# Fitting a minibinder to the strands of holo-[acyl-carrier-protein] synthase

A surface made mostly of β-strands poses a mixed chemical problem. Its nonpolar side chains gain from being covered, while its polar groups, including any free backbone edge, need partners to replace the water they lose. Here that surface belongs to holo-[acyl-carrier-protein] synthase from *Clostridium kluyveri*, and the partner is a 71-residue minibinder.

Target sequence: MIFGVGVDIVEIRRIKEAIEKHNTFIDRIFSKNEIEYLKNRNLRPEFVAGRFAAKEAVVKSLGSGFRGFDFKDIEIDRTASGRPTVVLKGKAKLMANKYGNYKIHLSISHGVDNAIAYAIMEVDKIEDSDCKDI

Starting binder: SDRIVLRASGRSRSGRDRSTLTLTFDARGRLLELDFQADPPVSFRDADALRAEIERQAAEEGIRMLALRRQ

Backbone model:
């Protein structure tokens, strides 16, 4: 069952500027594993922007009540075939676990000007709230 | 076959760009794959329209999706 969907669009130029102007930007947003991946791609702004958009999209897929997350709580990893995957930590993990077994699907795309991420939170089942106070 | 593929496509307001949203489900309705491709620029409105079309197709195939407006 699809619980939530998130999409985010990030200008690649904005990310390039943040990297150039703020020497703490990468370290503040990304985990050590993510930084290793991005450094292997020479911190190219399209890949950095893709991972940034992915974190925002995942947060949106968790629902409107989720606020005050740490960007590092949403770690973007990959399968052996290179497909992006999501590892939730901290508050993001606690929020997602409220729905029991879940899976987060992620797709990242970028062109010349923008990076875009689409995230879908799938859950096994949501309890029928009509049985509770209605 | 044993998979259900839902696909929505759209163009930007300029008419030149193409975006696609493809969801692949197993016969039990579990999501196997999500693929989103877009040629910039893409607005949130265009991305949401692709999601809405996928929801319409999912209903035709008997795949249940909770309609959440979390954008």
């Amino acid at each position: 069952m699809i619980f939530g969907v998130g999409v985010d669009i990030v200008e690649i130029r904005r990310i390039k500027e943040a990297i150039e102007k703020h020497n703490t930007f990468i370290d503040r947003i990304f985990s050590k594993n993510e930084i290793e991946y991005l450094k292997n791609r020479n911190l190219r702004p399209e890949f950095v922007a893709g991972r940034f958009a992915a974190k925002e999209a995942v947060v949106k897929s968790l629902g409107s009540g989720f606020r005050g997350f740490d960007f590092k709580d949403i770690e973007i990893d990959r399968t052996a075939s290179g497909r992006p995957t999501v590892v939730l930590k901290g508050k993001a993990k606690l929020m997602a676990n409220k729905y029991g077994n879940y899976k987060i699907h992620l797709s990242i795309s970028h062109g010349v000007d923008n990076a875009i991420a689409y995230a879908i939170m799938e859950v096994d089942k949501i309890e029928d709230s009509d049985c509770k106070d209605i | 076959s044993d998979r259900i593929v839902l696909r929505a496509s759209g163009r930007s307001r300029s008419g030149r760009d193409r975006s696609t949203l493809t969801l692949t489900f197993d016969a039990r309705g579990r999501l196997l794959e999500l693929d989103f491709q877009a040629d910039p620029p893409v607005s949130f409105r265009d991305a949401d329209a692709l999601r809405a079309e996928i929801e319409r197709q999912a209903a035709e195939e008997g795949i249940r999706m909770l309609a959440l407006r979390r954008q």

All structures and binding outcomes here are computed predictions, not measurements. Each step mutates the running best, initially the starting binder, which has no reliably modelled position on the target. Mutations are always in the binder.

## 1. Ala47Leu

The Ala47Leu change seems to hurt predicted binding. It enlarges a nonpolar side chain in the binder's helix, but neither version docks convincingly, so contacts cannot explain the loss. Ala47 stays.

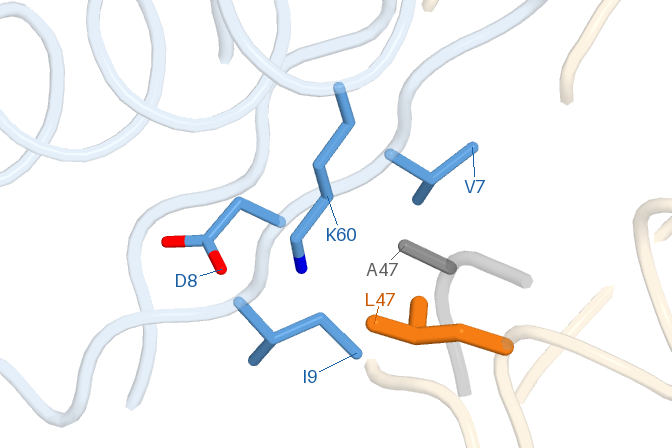
Ala47Leu near target Val7, Asp8, Ile9 and Lys60, with the old binder overlaid on the new pose, the old side chain gray, the new orange and target residues blue. Dashes in these pictures mark polar contacts in a single prediction; only those that persist from model to model count as bonds in the text.

## 2. Ser43Thr

The Ser43Thr variant is predicted to associate about as readily as the running best. This loop residue keeps its hydroxyl and gains a methyl group. The binder's placement remains uncertain, and Ser43 stays.

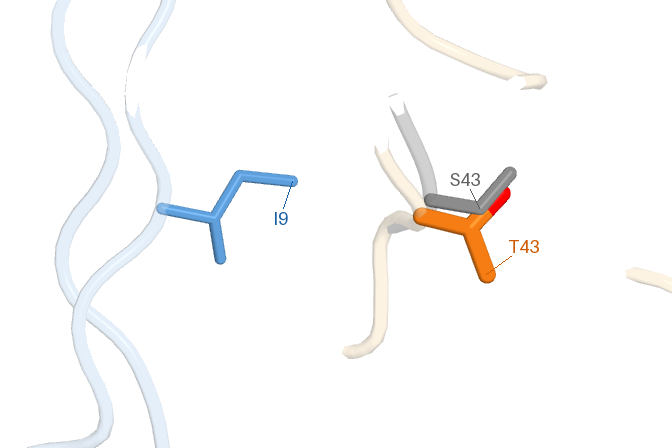
Ser43Thr beside target Ile9.

## 3. Arg51Trp

When introduced into this binder, Arg51Trp greatly improves predicted binding. The binder now settles into a defined position, with this helix residue against target Ile2, Val5 and Ile120. A broad indole ring probably covers these nonpolar groups better than a flexible, charged arginine can. Trp51 is carried forward.

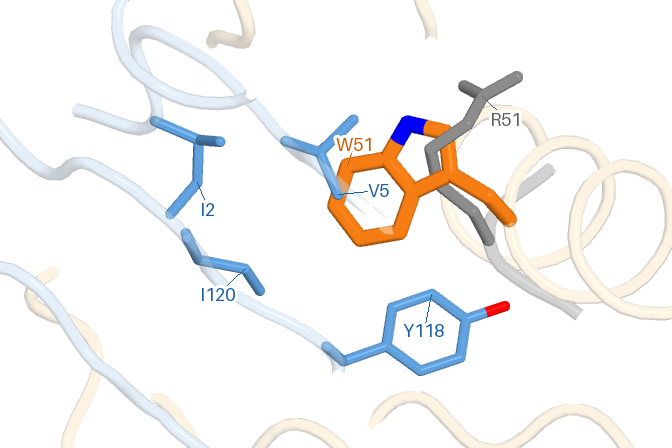
Arg51Trp among target Ile2, Val5, Tyr118 and Ile120.

## 4. Leu21Ile

The Leu21Ile change appears to weaken modelled binding. Either isomer reaches target Tyr118 from the binder's second strand, but binder Pro41 and Leu68 lose their respective contacts with target Asn114 and Gly4. Branching closer to the backbone may shift how the binder sits. Leu21 stays.

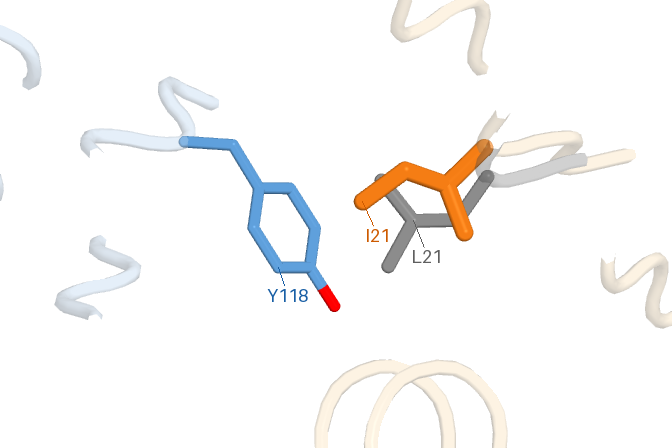
Leu21Ile next to target Tyr118.

## 5. Ala47Leu

The Ala47Leu variant, now containing Trp51, is predicted to associate more readily than the running best. Alanine touches target Val7, whereas leucine also lies against Ile9, Ile116 and Tyr118, keeping the hydrogen bond from its backbone to Tyr118.

The same mutation hurt in step 1, so the extra bulk plausibly pays only once the helix is seated. Leu47 is carried forward, although binder Glu33 loses its salt bridge to target Arg83.

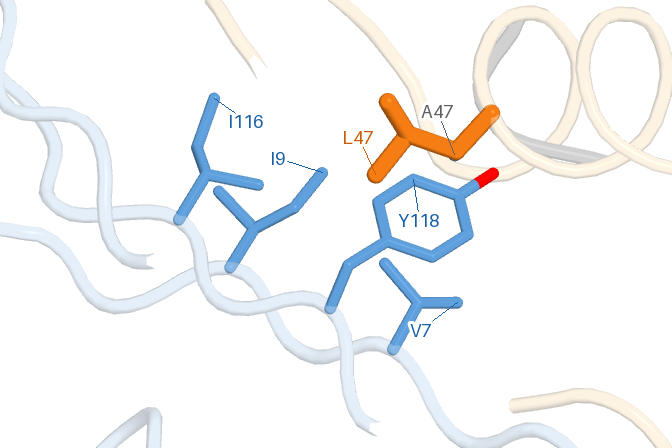
Ala47Leu among target Val7, Ile9, Ile116 and Tyr118.

## 6. Leu21Val, Glu33Val and Met65Asp

Introduced together, Leu21Val, Glu33Val and Met65Asp severely impair predicted binding. The shorter Val21 hardly reaches target Tyr118, Val33 loses a marginal contact with target Arg83, and Asp65 places a loop charge against target Ile2. Binder Leu47 also loses its hold on target Val7. Poorer nonpolar coverage is a plausible cause, but no single mutation can be blamed. All are discarded.

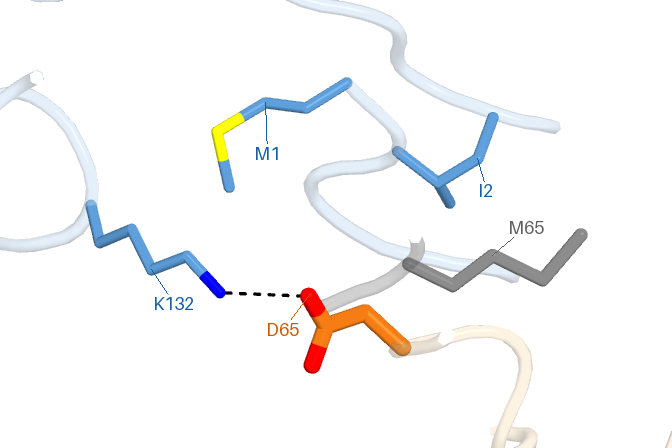
Met65Asp near target Met1, Ile2 and Lys132.

## 7. Gln37Ser, Leu50Ala and Arg69Tyr

The Gln37Ser, Leu50Ala and Arg69Tyr combination seems to do little to predicted binding. Binder positions 37 and 50 still only graze target Ser109 and Tyr118, respectively. In the fourth strand, Tyr69 covers target Val5 and Val7, where arginine merely brushed Val5. Binder Leu68 gains backbone hydrogen bonds, but contacts lost at target Ile2 may offset these gains. None of the mutations is kept.

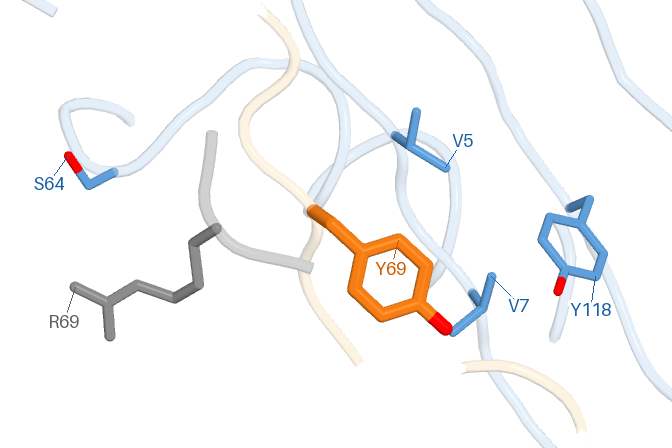
Arg69Tyr with target Val5, Val7, Ser64 and Tyr118.

## 8. Leu31Phe

The Leu31Phe variant is predicted to associate far less readily than the running best. This loop residue still meets target Ile2, His105 and Ile120, but the hydrogen bond from its backbone to target Glu122 gives way to simple contact. The rigid ring may displace the loop, so Leu31 stays.

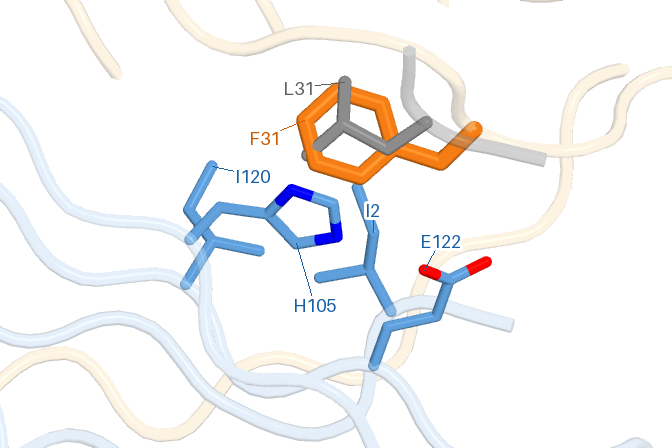
Leu31Phe among target Ile2, His105, Ile120 and Glu122.

## 9. Glu33Gln

In this binder, Glu33Gln has essentially no effect on predicted binding. On the third strand, neutral glutamine rests against target Arg83, which glutamate only skims. A negative charge here appears dispensable in this background, but with nothing gained, Glu33 stays.

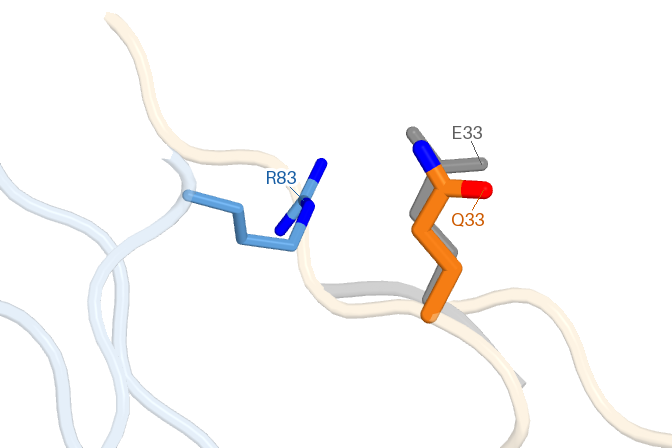
Glu33Gln beside target Arg83.

## 10. Asp17Asn, Pro40Phe and Arg69Tyr

The Asp17Asn, Pro40Phe and Arg69Tyr combination seems to help predicted binding. Loop position 17 makes no lasting target contact in either form. In another loop, proline meets only target Gly111, while Phe40 also spreads over His110, Asn114 and Ile116. Tyr69 again covers target Val5 and Val7, whose backbones gain hydrogen bonds with binder Leu68 and Arg70, as neighbouring strands do in a sheet.

Since the set containing Tyr69 was neutral in step 7, Phe40 is a tempting explanation, but neither step isolates it. All three mutations are carried forward.

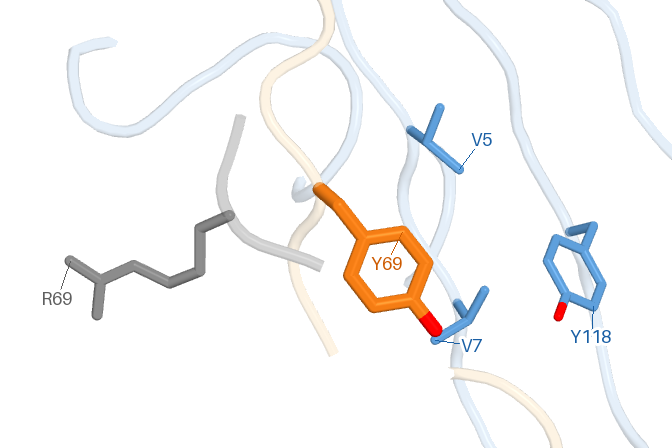
Arg69Tyr near target Val5, Val7 and Tyr118, with the old binder overlaid on the new pose.

## 11. Arg3Glu

The Arg3Glu variant is expected to associate about as readily as the running best. Neither side chain engages the target steadily from this loop, which probably explains why reversing the charge matters so little. Arg3 stays.

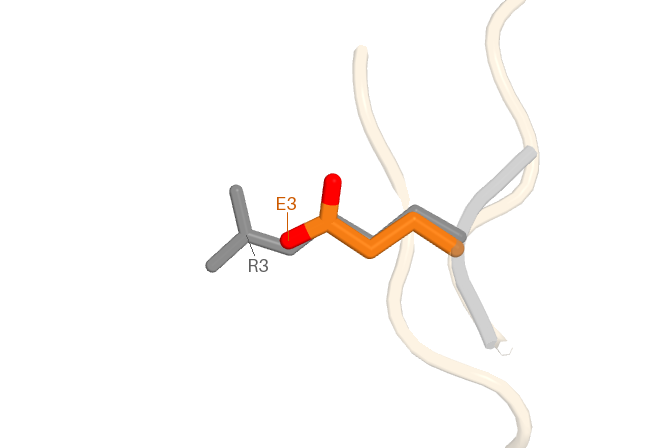
Arg3Glu, with no target residue near enough to draw.

## 12. Leu31Gln

When introduced into this binder, Leu31Gln sharply impairs predicted binding. Leucine sits against target His105 and Ile120 and bonds through its backbone to Glu122, while glutamine sustains none of this. Taken with the phenylalanine result, this suggests that the position needs both nonpolar character and the shape of leucine. Leu31 stays.

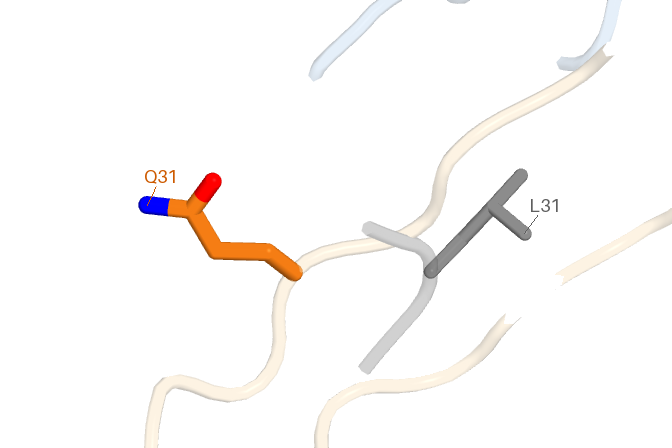
Leu31Gln, with the old binder overlaid on the new pose and no target residue near enough to draw.

## 13. Arg70Ile

The Arg70Ile change appears to hurt modelled binding. In the fourth strand, Arg70 pairs its backbone with target Val5 and Val7, lies along Lys60, and hydrogen-bonds to the backbone of Lys60 and Gly63. Isoleucine retains only glancing contact with the valines. The long, polar arginine may fasten the end of the strand, and it stays.

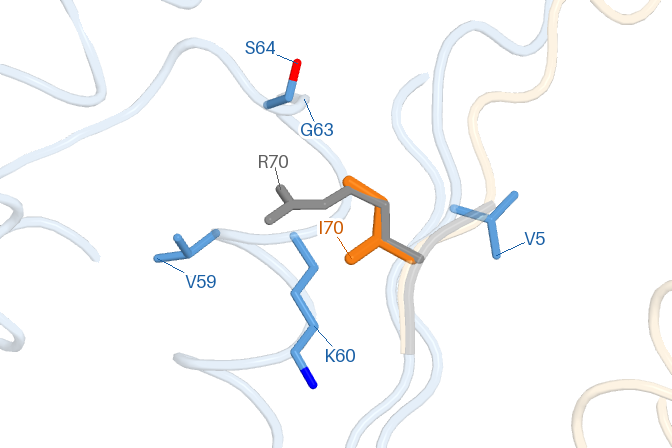
Arg70Ile with target Val5, Val59, Lys60, Gly63 and Ser64.

## 14. Leu32Gln, Leu68His and Tyr69Leu

The variant with Leu32Gln, Leu68His and Tyr69Leu is predicted to associate about as readily as the running best. Position 32 stays off the interface, and Leu69 covers target Val5 and Val7 as tyrosine does, so a ring may be unnecessary there. His68 loses the backbone pairing with target Phe3 and Val5, and the contacts leave unclear why this has no net cost. The running best is unchanged.

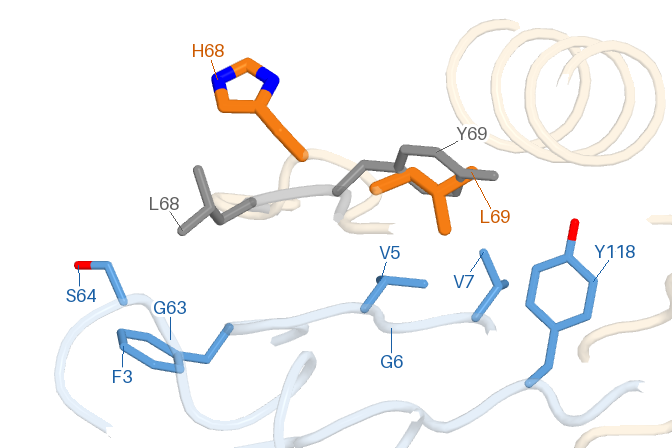
Tyr69Leu and Leu68His near target Phe3, Val5, Gly6, Val7 and Tyr118.

## 15. Phe25Met, Leu47Glu and Tyr69Trp

Introduced together, Phe25Met, Leu47Glu and Tyr69Trp greatly impair predicted binding, and the binder can no longer be placed reliably. Beforehand, Phe25 touches target Ile2, Tyr69 covers target Val5 and Val7, and Leu47 sits among target Val7, Ile9, Ile116 and Tyr118. Burying a carboxylate in that last patch should be costly, although the other mutations may contribute. All are discarded.

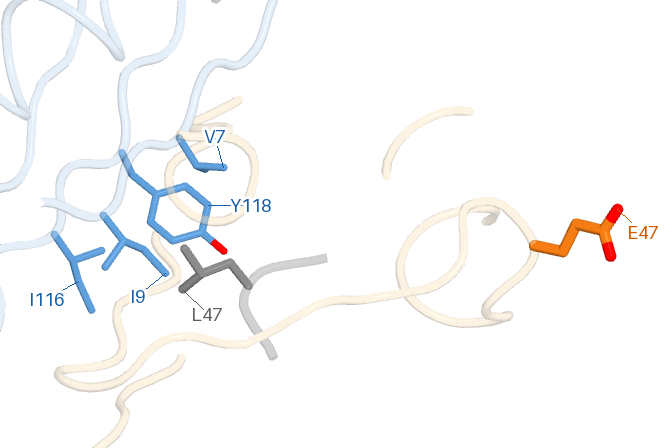
Leu47Glu overlaid on the earlier design's pose, with target Val7, Ile9, Ile116 and Tyr118.

## 16. Leu32Tyr, Asp35Arg and Gln71Met

The Leu32Tyr, Asp35Arg and Gln71Met combination seems to hurt predicted binding. Local contacts do not explain it: position 32 remains uninvolved, 35 still skims target Ser107, and 71 still brushes target Val7 and Lys60. The cost may be indirect, since binder Leu68 and Arg70 lose hydrogen bonds to the target backbone. None is kept.

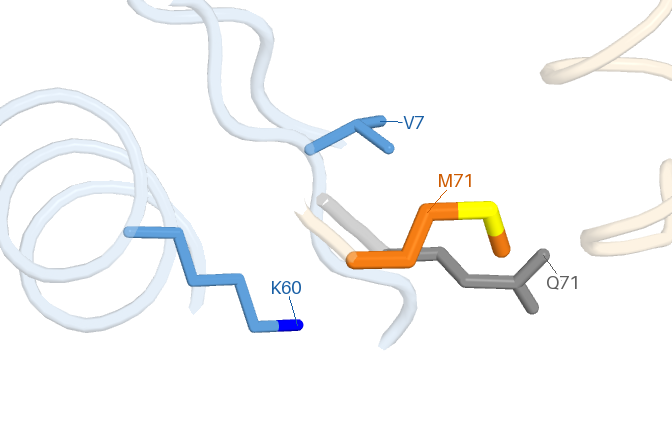
Gln71Met beside target Val7 and Lys60.

## 17. Leu34Phe, Phe40Met and Ala67Leu

The variant with Leu34Phe, Phe40Met and Ala67Leu is predicted to associate far less readily than the running best, and it has no dependable docking position. Leu34, on the third strand, nestles among target His105, Leu106, Ser107, Tyr118 and Ile120, where a ring might not fit. Met40 removes the ring near target His110, and Leu67 adds bulk beside the target's first strand. These effects cannot be separated, and all three mutations are dropped.

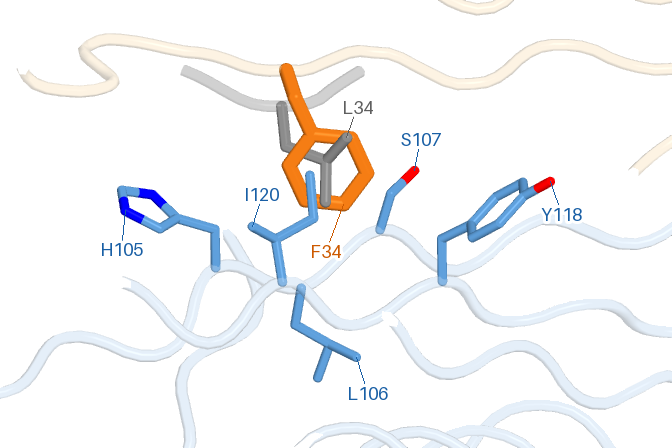
Leu34Phe among target His105, Leu106, Ser107, Tyr118 and Ile120.

## 18. Trp51Arg

In this binder, Trp51Arg greatly impairs predicted binding. Tryptophan presses against target Val5 and Ile120, whereas arginine only grazes Val5 and Tyr118. Binder Arg70 also loses its backbone bond to target Val5. This reversal of step 3 suggests that the indole remains an anchor despite the later gains. Trp51 stays.

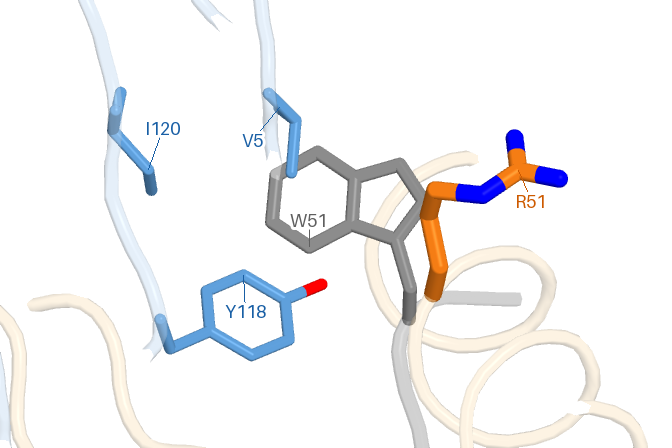
Trp51Arg with target Val5, Tyr118 and Ile120.

## The resulting design

The overall best comes from step 10 and carries Asp17Asn, Pro40Phe, Ala47Leu, Arg51Trp and Arg69Tyr. It is predicted to bind far better than the start, with a confidently modelled interface.

Final binder: SDRIVLRASGRSRSGRNRSTLTLTFDARGRLLELDFQADFPVSFRDLDALWAEIERQAAEEGIRMLALYRQ

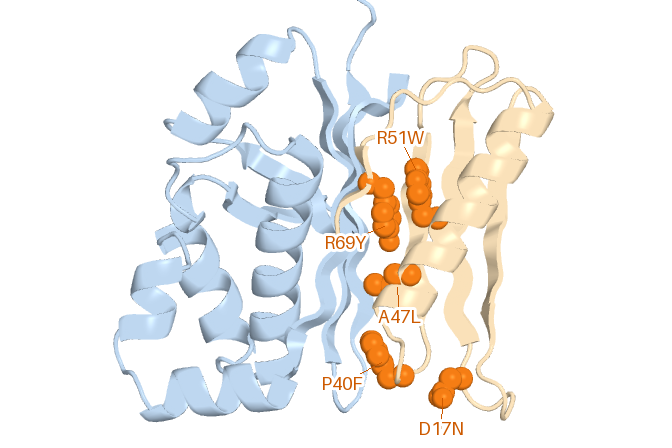
The final complex, with the target pale blue, the binder pale orange and side chains that differ from the start as orange spheres.

## What this target wants

The predictions favor nonpolar cover over the target's sheet. The clearest evidence is for tryptophan at binder position 51, over target Val5 and Ile120, and, once that is present, leucine at 47, among target Val7, Ile9, Ile116 and Tyr118. Shape matters too: leucine is preferred to phenylalanine or glutamine at binder position 31, and to isoleucine at 21. Binder Leu34, Phe40 and a tyrosine or leucine at 69 extend the cover, although they are tested only in combinations.

The models also favor pairing the binder's fourth strand with the target's first, with binder Arg70 reaching the target backbone at Lys60 and Gly63. Charge appears to matter little at binder positions 3 and 33. The predictions argue against arginine at 51, a polar or bulkier residue at 31, isoleucine at 70 and, less certainly, a buried charge at 47.